A tyrosine on a strand, just past a run of glycines, marks the site that this antibody Fv is modelled to engage on protein Mb1300c from Mycobacterium bovis.

Target sequence: ADVYGAIAYSGNGSWGRSWDYPTRAAAEATAVKSCGYSDCKVLTSFTACGAVAANDRAYQGGVGPTLAAAMKDALTKLGGGYIDTWACN

Starting antibody: VH: QVQLVQSGAEVKKPGASVKVSCKAFGYTFTGYYIHWVRQAPGQGLEWVGWINPNLGSAKYAQKFQGRVTMTRDTSISTAYMELSRLRSDDTAVYYCARQRWENINRYLDVWGQGTMVTVSS VL: DIQMTQSPSSVSASVGDRVTIACRASQDILGKLNWYQQRPGKAPQLLIYAASNLQSGVPSRFSGSGSGTDFTLTINSLQPEDFATYYCQQYIMPPLTFGGGTKLEIK

This is the structural model for those sequences.
């Protein structure tokens, strides 16, 4: 894959996103920096699309070749909820 | 049996604030999100936001961010929506509604009767 | 934000007719779509959840279908109490947007 993206979340619900980066490391570092808190961590790292699902207790990342697939992956892994944030390259 | 009862109609001037209440009956209040949805006269439904009454956390539509606050008092099973810096285009019926959760699905199964808020000079 | 577009905005029909109302999402919502009925002067009421599941107490003449971005509410053999406004709503992500509504009137 030629490009990378990522989404990072803090436990307080703040987030950062990146897309169209030449390396996974750069995409992840940018997402964490954009998230802006010391506890920010990458929840999804993707070559096409990523999404983050949320409910009243947790956040869960997902990936897929389309936005719909990434959303489904995140929601399935969480066991329901809603899509809080997404990005695609 | 399960019922949401809202406070009465309000008339406000531009620039004022309004706080609408929504009292829950017949179920465990903290177990279900409460949504607020408004409807301007002759118009469609517009989602304003939701509150998790157990935690007190809320999420708002971007359009209302900075002007709306959703709170609750669990001791009296009541949710509140306060809208500030009112404008004439905030004139609407404001509904509260309970989110029911069935497996992975969510829907608003119980609605309050609505509270008319009129903003005029 | 996900835009929900309903068509038509209004429809005139007779008792006994079959009516179809369309709802289109601006992106795939994975079937996470609800339909509400609102009679004049009343709060909305849930008809259908998750695109195709009838809420308890809703007559079988109502049905929902669709996937991806395109969804349909069908009412078979219209009854006088069905003349109301119908709204779709996506629930995959906030803001939980509604369609603009379809008003069903007696012809």

Every complex described here is a computed model, and every binding outcome is a prediction rather than a measurement. The prefixes H: and L: mark the antibody's heavy and light chains, each numbered sequentially, and unprefixed residues belong to the target. Each round alters the parent sequence, the best design so far, and its replacements are kept only if the variant improves on it.

## Round 1

H:Leu55 in CDR-H2 grazes Asp56 in a target loop, while H:Gly31 and L:Tyr91 make no steady contact. What does H:G31D + H:L55K + L:Y91V do to the interaction?

It tightens the predicted interaction, and the variant becomes the parent sequence. H:Lys55 rests against Asp56 and hydrogen-bonds to its backbone. The other new residues make no steady contact, so this bond is a plausible, though unisolated, cause.

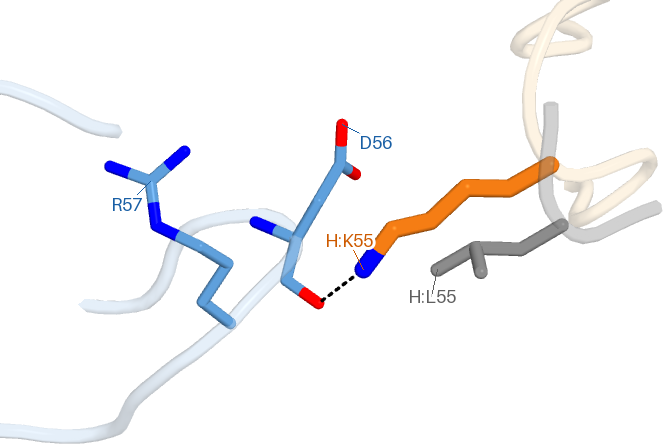
H:L55K is shown with the old side chain gray, the new one orange, and target residues Asp56 and Arg57 blue. The close-ups each come from a single predicted structure, whose polar contacts are dashed; the text counts only contacts that most of the models share.

## Round 2

H:Lys55 holds Asp56, L:Pro94 in CDR-L3 lies against Tyr82, and H:Asn103 has no steady partner. Is the H:K55F + H:N103S + L:P94K variant a weaker or stronger partner for the target?

Much weaker, the prediction suggests. No reliable pose emerges, so contacts cannot show which replacement is responsible.

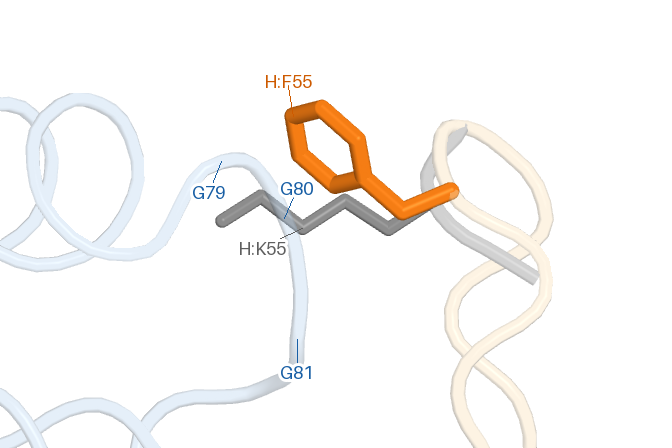
H:K55F appears near Gly79, Gly80 and Gly81, with the old binder laid onto the new pose.

## Round 3

L:Ile92 touches the strand residue Ile83, and their backbones share a hydrogen bond. What's the likely effect of L:I92V?

Likely no real change in predicted binding. The shorter valine loses the packing but keeps the backbone bond. New contacts of H:Trp101 with Arg57 and H:Ile104 with Gly80 may compensate.

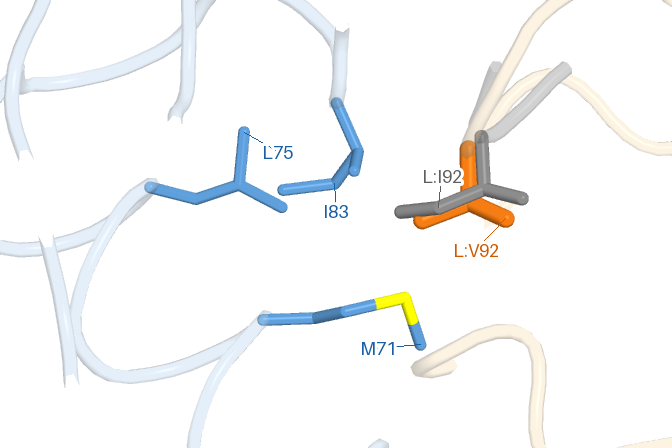
L:I92V is shown with Met71, Leu75 and Ile83.

## Round 4

H:Asn103 in CDR-H3 has no lasting target contact. What does H:N103E do to the interaction?

It tightens the modelled interaction and joins the parent sequence. The glutamate has no steady partner either, so contacts leave the gain unexplained.

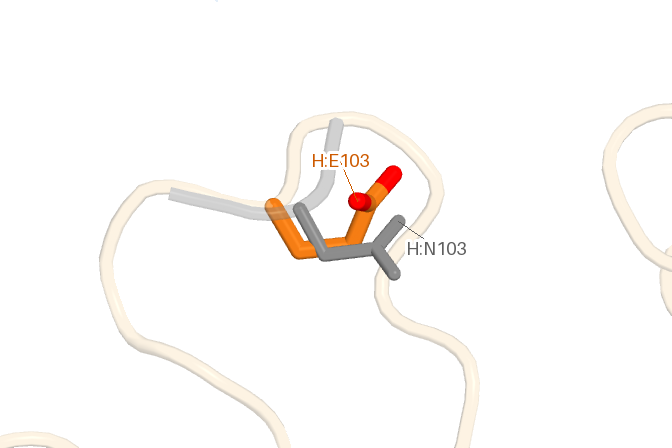
H:N103E is shown with no target residue close enough to draw.

## Round 5

H:Ile104 brushes Gly80 and Gly81, while H:Pro53 and H:Ala58 lack steady contacts. Does H:P53S + H:A58P + H:I104V make a weaker or stronger partner?

Apparently neither, by prediction, so none is kept. H:Val104 still brushes Gly80. L:Gln27 gains contact with Leu67 and Trp86, perhaps offsetting the loss of the H:Lys55 hydrogen bond and of H:Lys59 packing against Tyr82.

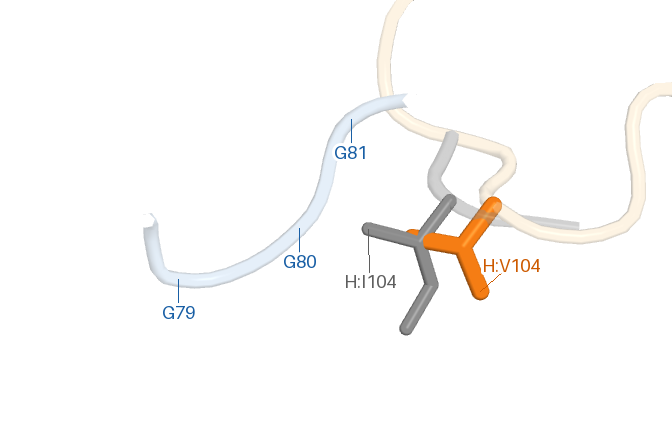
H:I104V is shown beside Gly79, Gly80 and Gly81.

## Round 6

L:Ile92 sits between helix residue Met71 and Ile83, bonded to the latter's backbone. What's the likely effect of L:I92F?

Likely a large loss in predicted binding. The model finds no dependable pose, which suggests that a rigid aromatic ring is too bulky for this spot.

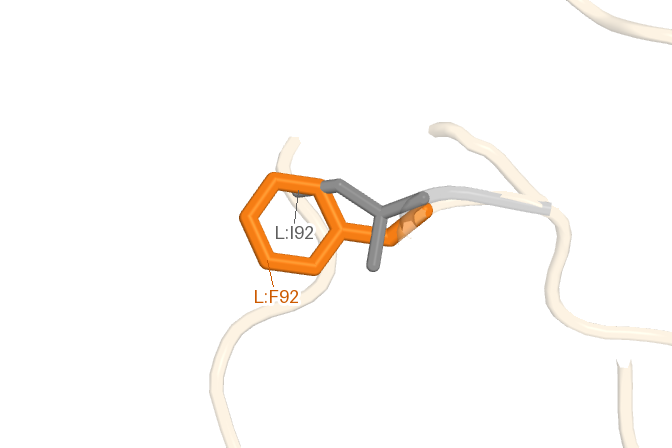
L:I92F is shown with the old binder laid onto the new pose and no target residue near enough to draw.

## Round 7

L:Pro94 rests against Tyr82. What does L:P94V do to the interaction?

It greatly loosens the predicted interaction. Valine still meets Tyr82, but packing is lost between H:Lys59 and Tyr82, L:Leu30 and Ala68, and L:Ile92 and Ile83. Proline's constrained backbone may hold CDR-L3 in a shape that seats the wider interface.

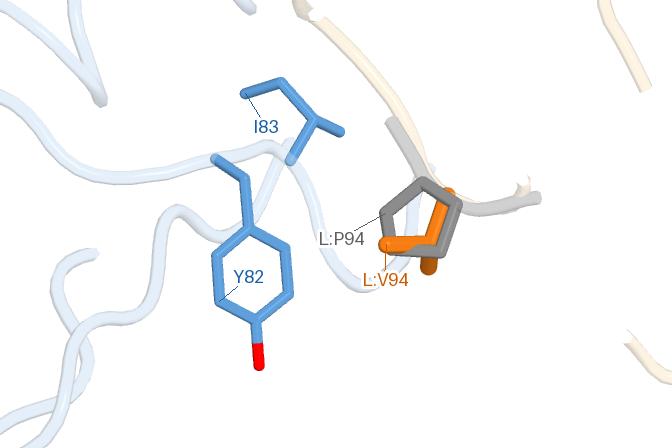
L:P94V is shown with Tyr82 and Ile83.

## Round 8

L:Ile92 contacts Met71 and Ile83, L:Pro94 contacts Tyr82, and L:Leu96 has no steady partner. Is the L:I92L + L:P94K + L:L96F variant weaker or stronger?

Much weaker, it appears from the model. L:Leu92 preserves the old contacts, L:Lys94 and L:Phe96 meet Tyr82, and the lysine forms a salt bridge with Asp84. However, the heavy chain loses contacts with Asp56 and Tyr82, possibly because removing the proline shifts the fit.

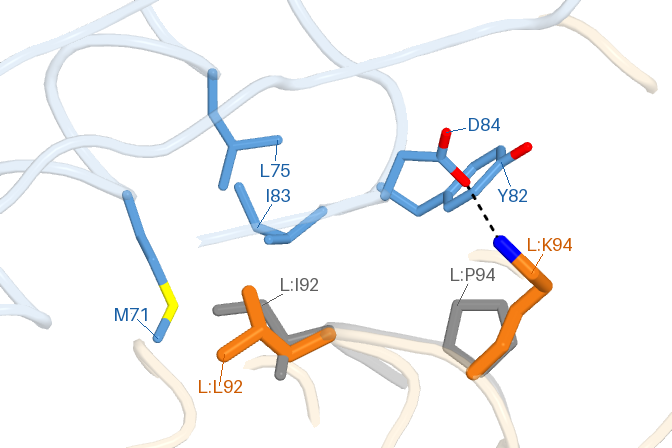
L:I92L + L:P94K is shown with Met71, Leu75, Tyr82, Ile83 and Asp84.

## Round 9

H:Lys55 bonds to Asp56, L:Leu30 in CDR-L1 covers helix residues Ala68, Met71 and Lys72, and L:Val91 lacks steady contact. What's the likely effect of H:K55F + L:L30I + L:V91F?

Likely a steep loss in computed binding. L:Ile30 keeps the helix contacts and L:Phe91 gains none. H:Phe55 touches Asp56 without a hydrogen bond, and H:Lys59 loses Tyr82 and its Asp84 salt bridge. These missing polar links may explain the drop.

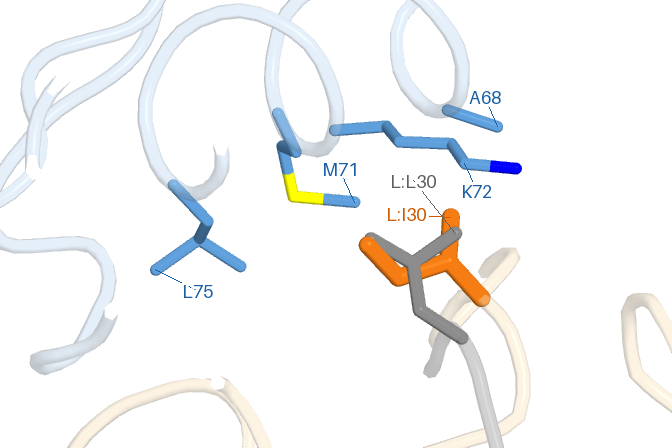
L:L30I is shown against Ala68, Met71, Lys72 and Leu75.

## Round 10

H:Lys55 engages Asp56 and L:Pro94 engages Tyr82, while L:Leu96 has no regular contact. What does H:K55L + L:P94K + L:L96F do to the interaction?

It loosens the predicted interaction. H:Leu55 touches Asp56 without bonding, and both new light-chain residues meet Tyr82. L:Lys94 pairs with Asp84 as H:Lys59 lets go, so the new salt bridge seems merely to replace an existing one.

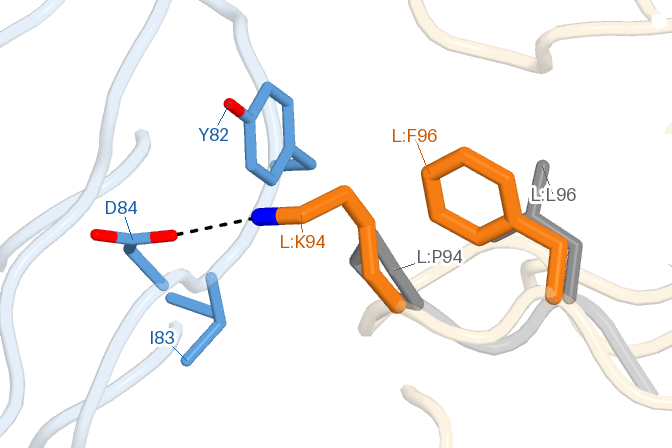
L:P94K + L:L96F is shown with Tyr82, Ile83 and Asp84.

## Round 11

H:Ile104 skims Gly80 and Gly81, while H:Gln99 in CDR-H3 and L:Gln55 in CDR-L2 lack steady contacts. Is the H:Q99E + H:I104V + L:Q55H variant a weaker or stronger partner?

Stronger, the prediction indicates, and it becomes the parent sequence. H:Glu99 lies against Tyr82 and hydrogen-bonds to it, H:Val104 settles onto Gly80, and L:His55 makes no steady contact. H:Tyr33 and H:Asn52 lose bonds to Asp56. A carboxylate is a good acceptor for a tyrosine hydroxyl, making H:Glu99 a plausible contributor, though it is not tested alone.

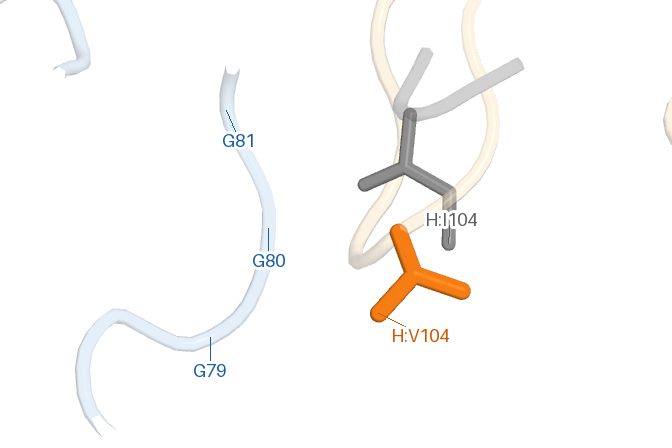
H:I104V is shown next to Gly79, Gly80 and Gly81.

## Round 12

H:Trp50 presses on Tyr82, H:His35 grazes it, and H:Val104 rests on Gly80. What's the likely effect of H:H35M + H:W50I + H:V104L?

Likely a large loss in modelled binding. Neither H:Met35 nor H:Ile50 holds Tyr82, H:Leu104 shifts to Gly79, and H:Lys55 loses its hydrogen bond. Taking tryptophan's broad ring away from the tyrosine is probably part of the cost.

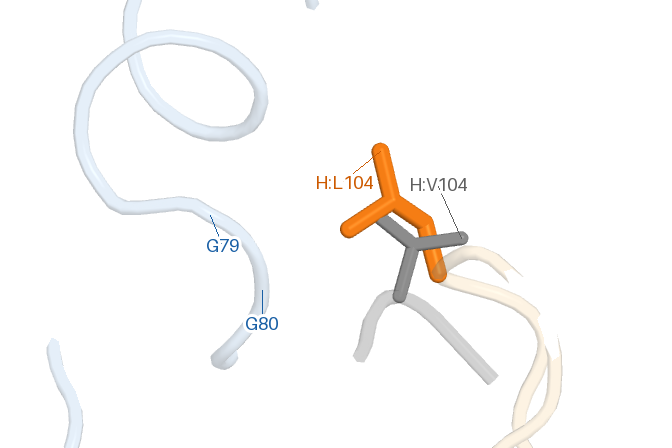
H:V104L is shown with Gly79 and Gly80.

## Round 13

L:Ile92 now contacts Met71, Leu75 and Ile83, while L:Ser52 and L:Asn53 have no steady partners. What does L:S52D + L:N53T + L:I92V do to the interaction?

Nothing notable; the predicted interaction holds, and the parent sequence stays. Valine again gives up packing but keeps the Ile83 backbone bond, while H:Tyr33 and H:Asn52 regain bonds to Asp56. A smaller aliphatic side chain seems tolerable here.

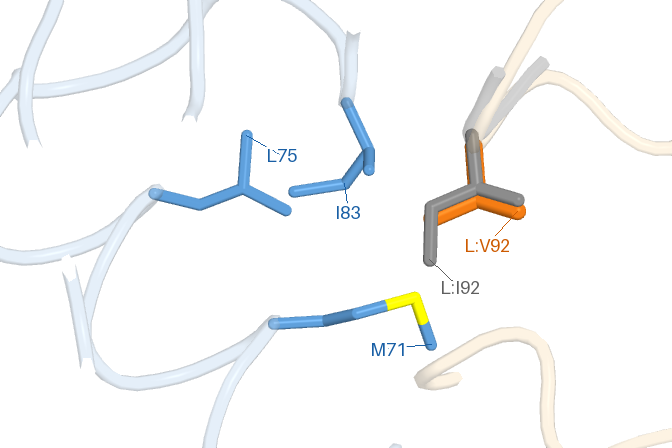
L:I92V is shown beside Met71, Leu75 and Ile83.

## Round 14

H:Lys55 bonds to Asp56, H:Val104 meets Gly80, and L:Val91 lightly touches Tyr82. Does H:K55L + H:V104I + L:V91Y make a weaker or stronger partner?

Far weaker, by prediction. H:Leu55 trades the hydrogen bond for packing, H:Ile104 loses steady contact, and L:Tyr91 still only grazes Tyr82. L:Ile92 also leaves Leu75. Poorer fits at both target loops may contribute.

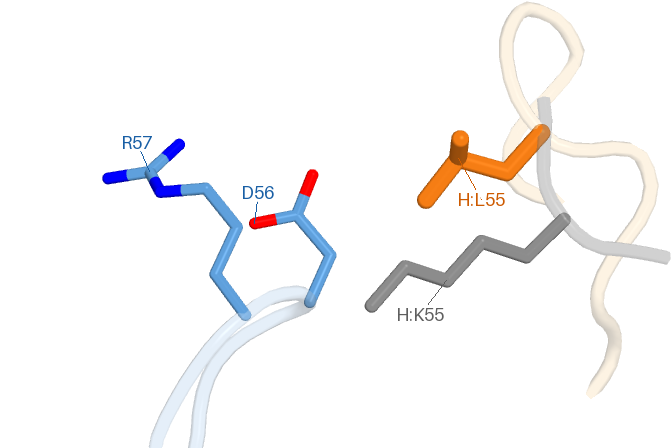
H:K55L is shown with Asp56 and Arg57.

## Round 15

H:Lys55 holds the Asp56 backbone, H:Glu103 brushes Gly79, and L:Val91 brushes Tyr82. What's the likely effect of H:K55L + H:E103S + L:V91Y?

Likely a sharp fall in predicted binding. H:Leu55 only skims Asp56, H:Ser103 has no steady contact, and L:Tyr91 skims Tyr82. This round and the previous one share H:K55L + L:V91Y, which casts suspicion on that pair without separating its members.

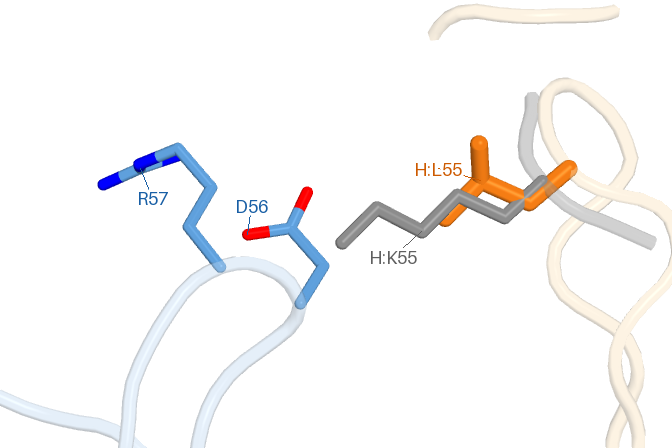
H:K55L is shown beside Asp56 and Arg57.

## Round 16

H:Glu103 makes only glancing contact with Gly79. What does H:E103Y do to the interaction?

It loosens the computed interaction. The tyrosine finds no steady partner. H:Trp101 gains contacts with Asn55, Asp56 and Gly81, but H:Val104 leaves Gly80 and L:Ile92 leaves Leu75. Glutamate may therefore help indirectly, through the position of CDR-H3.

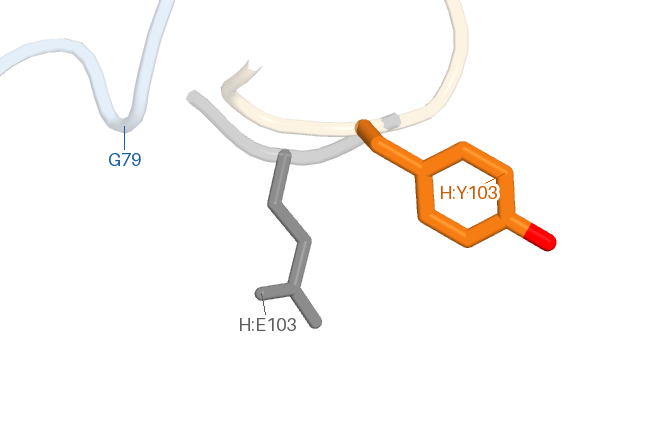
H:E103Y is shown with Gly79.

## Round 17

H:Lys55 bonds to Asp56 and H:Glu99 to Tyr82, while L:Pro94 grazes Tyr82 and Ile83. Is the H:K55L + H:E99Q + L:P94K variant weaker or stronger?

Much weaker, the model suggests. H:Leu55 touches Asp56 without bonding, and H:Gln99 loses Tyr82. L:Lys94 meets Tyr82 and again takes over Asp84 from H:Lys59. That exchange apparently cannot make up for the lost bonds and proline.

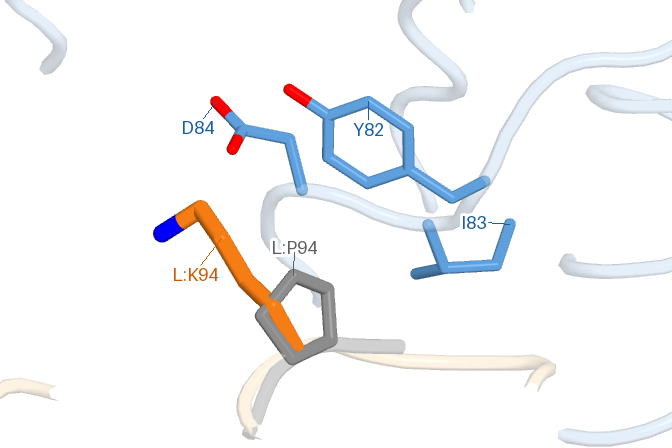
L:P94K is shown with Tyr82, Ile83 and Asp84.

## Round 18

L:Met93 in CDR-L3 lies against strand residues Ile83 and Trp86. What's the likely effect of L:M93F?

Likely a large loss in predicted binding. Phenylalanine keeps Ile83 but misses Trp86, and the salt bridge between H:Lys59 and Asp84 disappears. Flexible methionine probably follows this surface better than a rigid ring can.

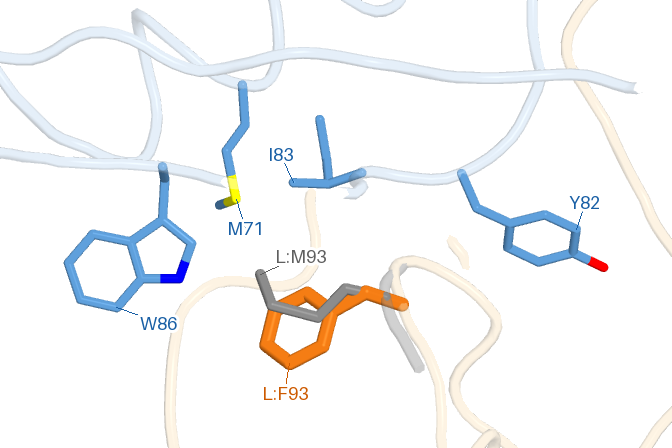
L:M93F is shown with Met71, Tyr82, Ile83 and Trp86.

## What the predictions favor

The best design comes from round 11 and is predicted to bind far better than the start, with a confidently modelled interface. It carries H:G31D + H:L55K + H:Q99E + H:N103E + H:I104V + L:Q55H + L:Y91V.

Final antibody: VH: QVQLVQSGAEVKKPGASVKVSCKAFGYTFTDYYIHWVRQAPGQGLEWVGWINPNKGSAKYAQKFQGRVTMTRDTSISTAYMELSRLRSDDTAVYYCARERWEEVNRYLDVWGQGTMVTVSS VL: DIQMTQSPSSVSASVGDRVTIACRASQDILGKLNWYQQRPGKAPQLLIYAASNLHSGVPSRFSGSGSGTDFTLTINSLQPEDFATYYCQQVIMPPLTFGGGTKLEIK

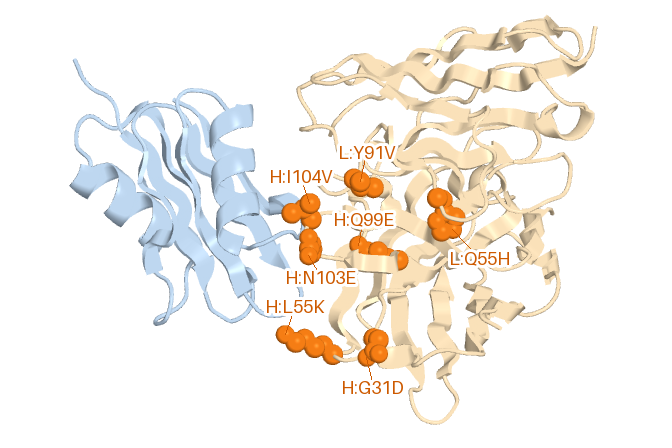
The final complex shows the target in pale blue and the binder in pale orange, with side chains that differ from the start as orange spheres.

The predictions favor surrounding Tyr82 with the aromatic H:Trp50 and the hydrogen-bond acceptor H:Glu99, supported by H:Arg106 and L:Leu96. Lysines supply further polar anchors, H:Lys55 to the Asp56 backbone and H:Lys59 to Asp84. Compact H:Val104 fits against Gly80, and H:Glu103 is preferred despite little direct contact.

On the light chain, they favor nonaromatic, hydrophobic side chains: L:Leu30 on the helix, isoleucine or valine at L:92 with its backbone bonded to Ile83, and flexible L:Met93 reaching Trp86. L:Pro94 is best retained, since every variant lacking it fares worse.

They disfavor phenylalanine at L:92 or L:93 and tyrosine at H:103, each tested alone. Replacing H:Lys55 or H:Trp50, or placing an aromatic ring at L:91, also looks costly, although that evidence comes only from combined replacements.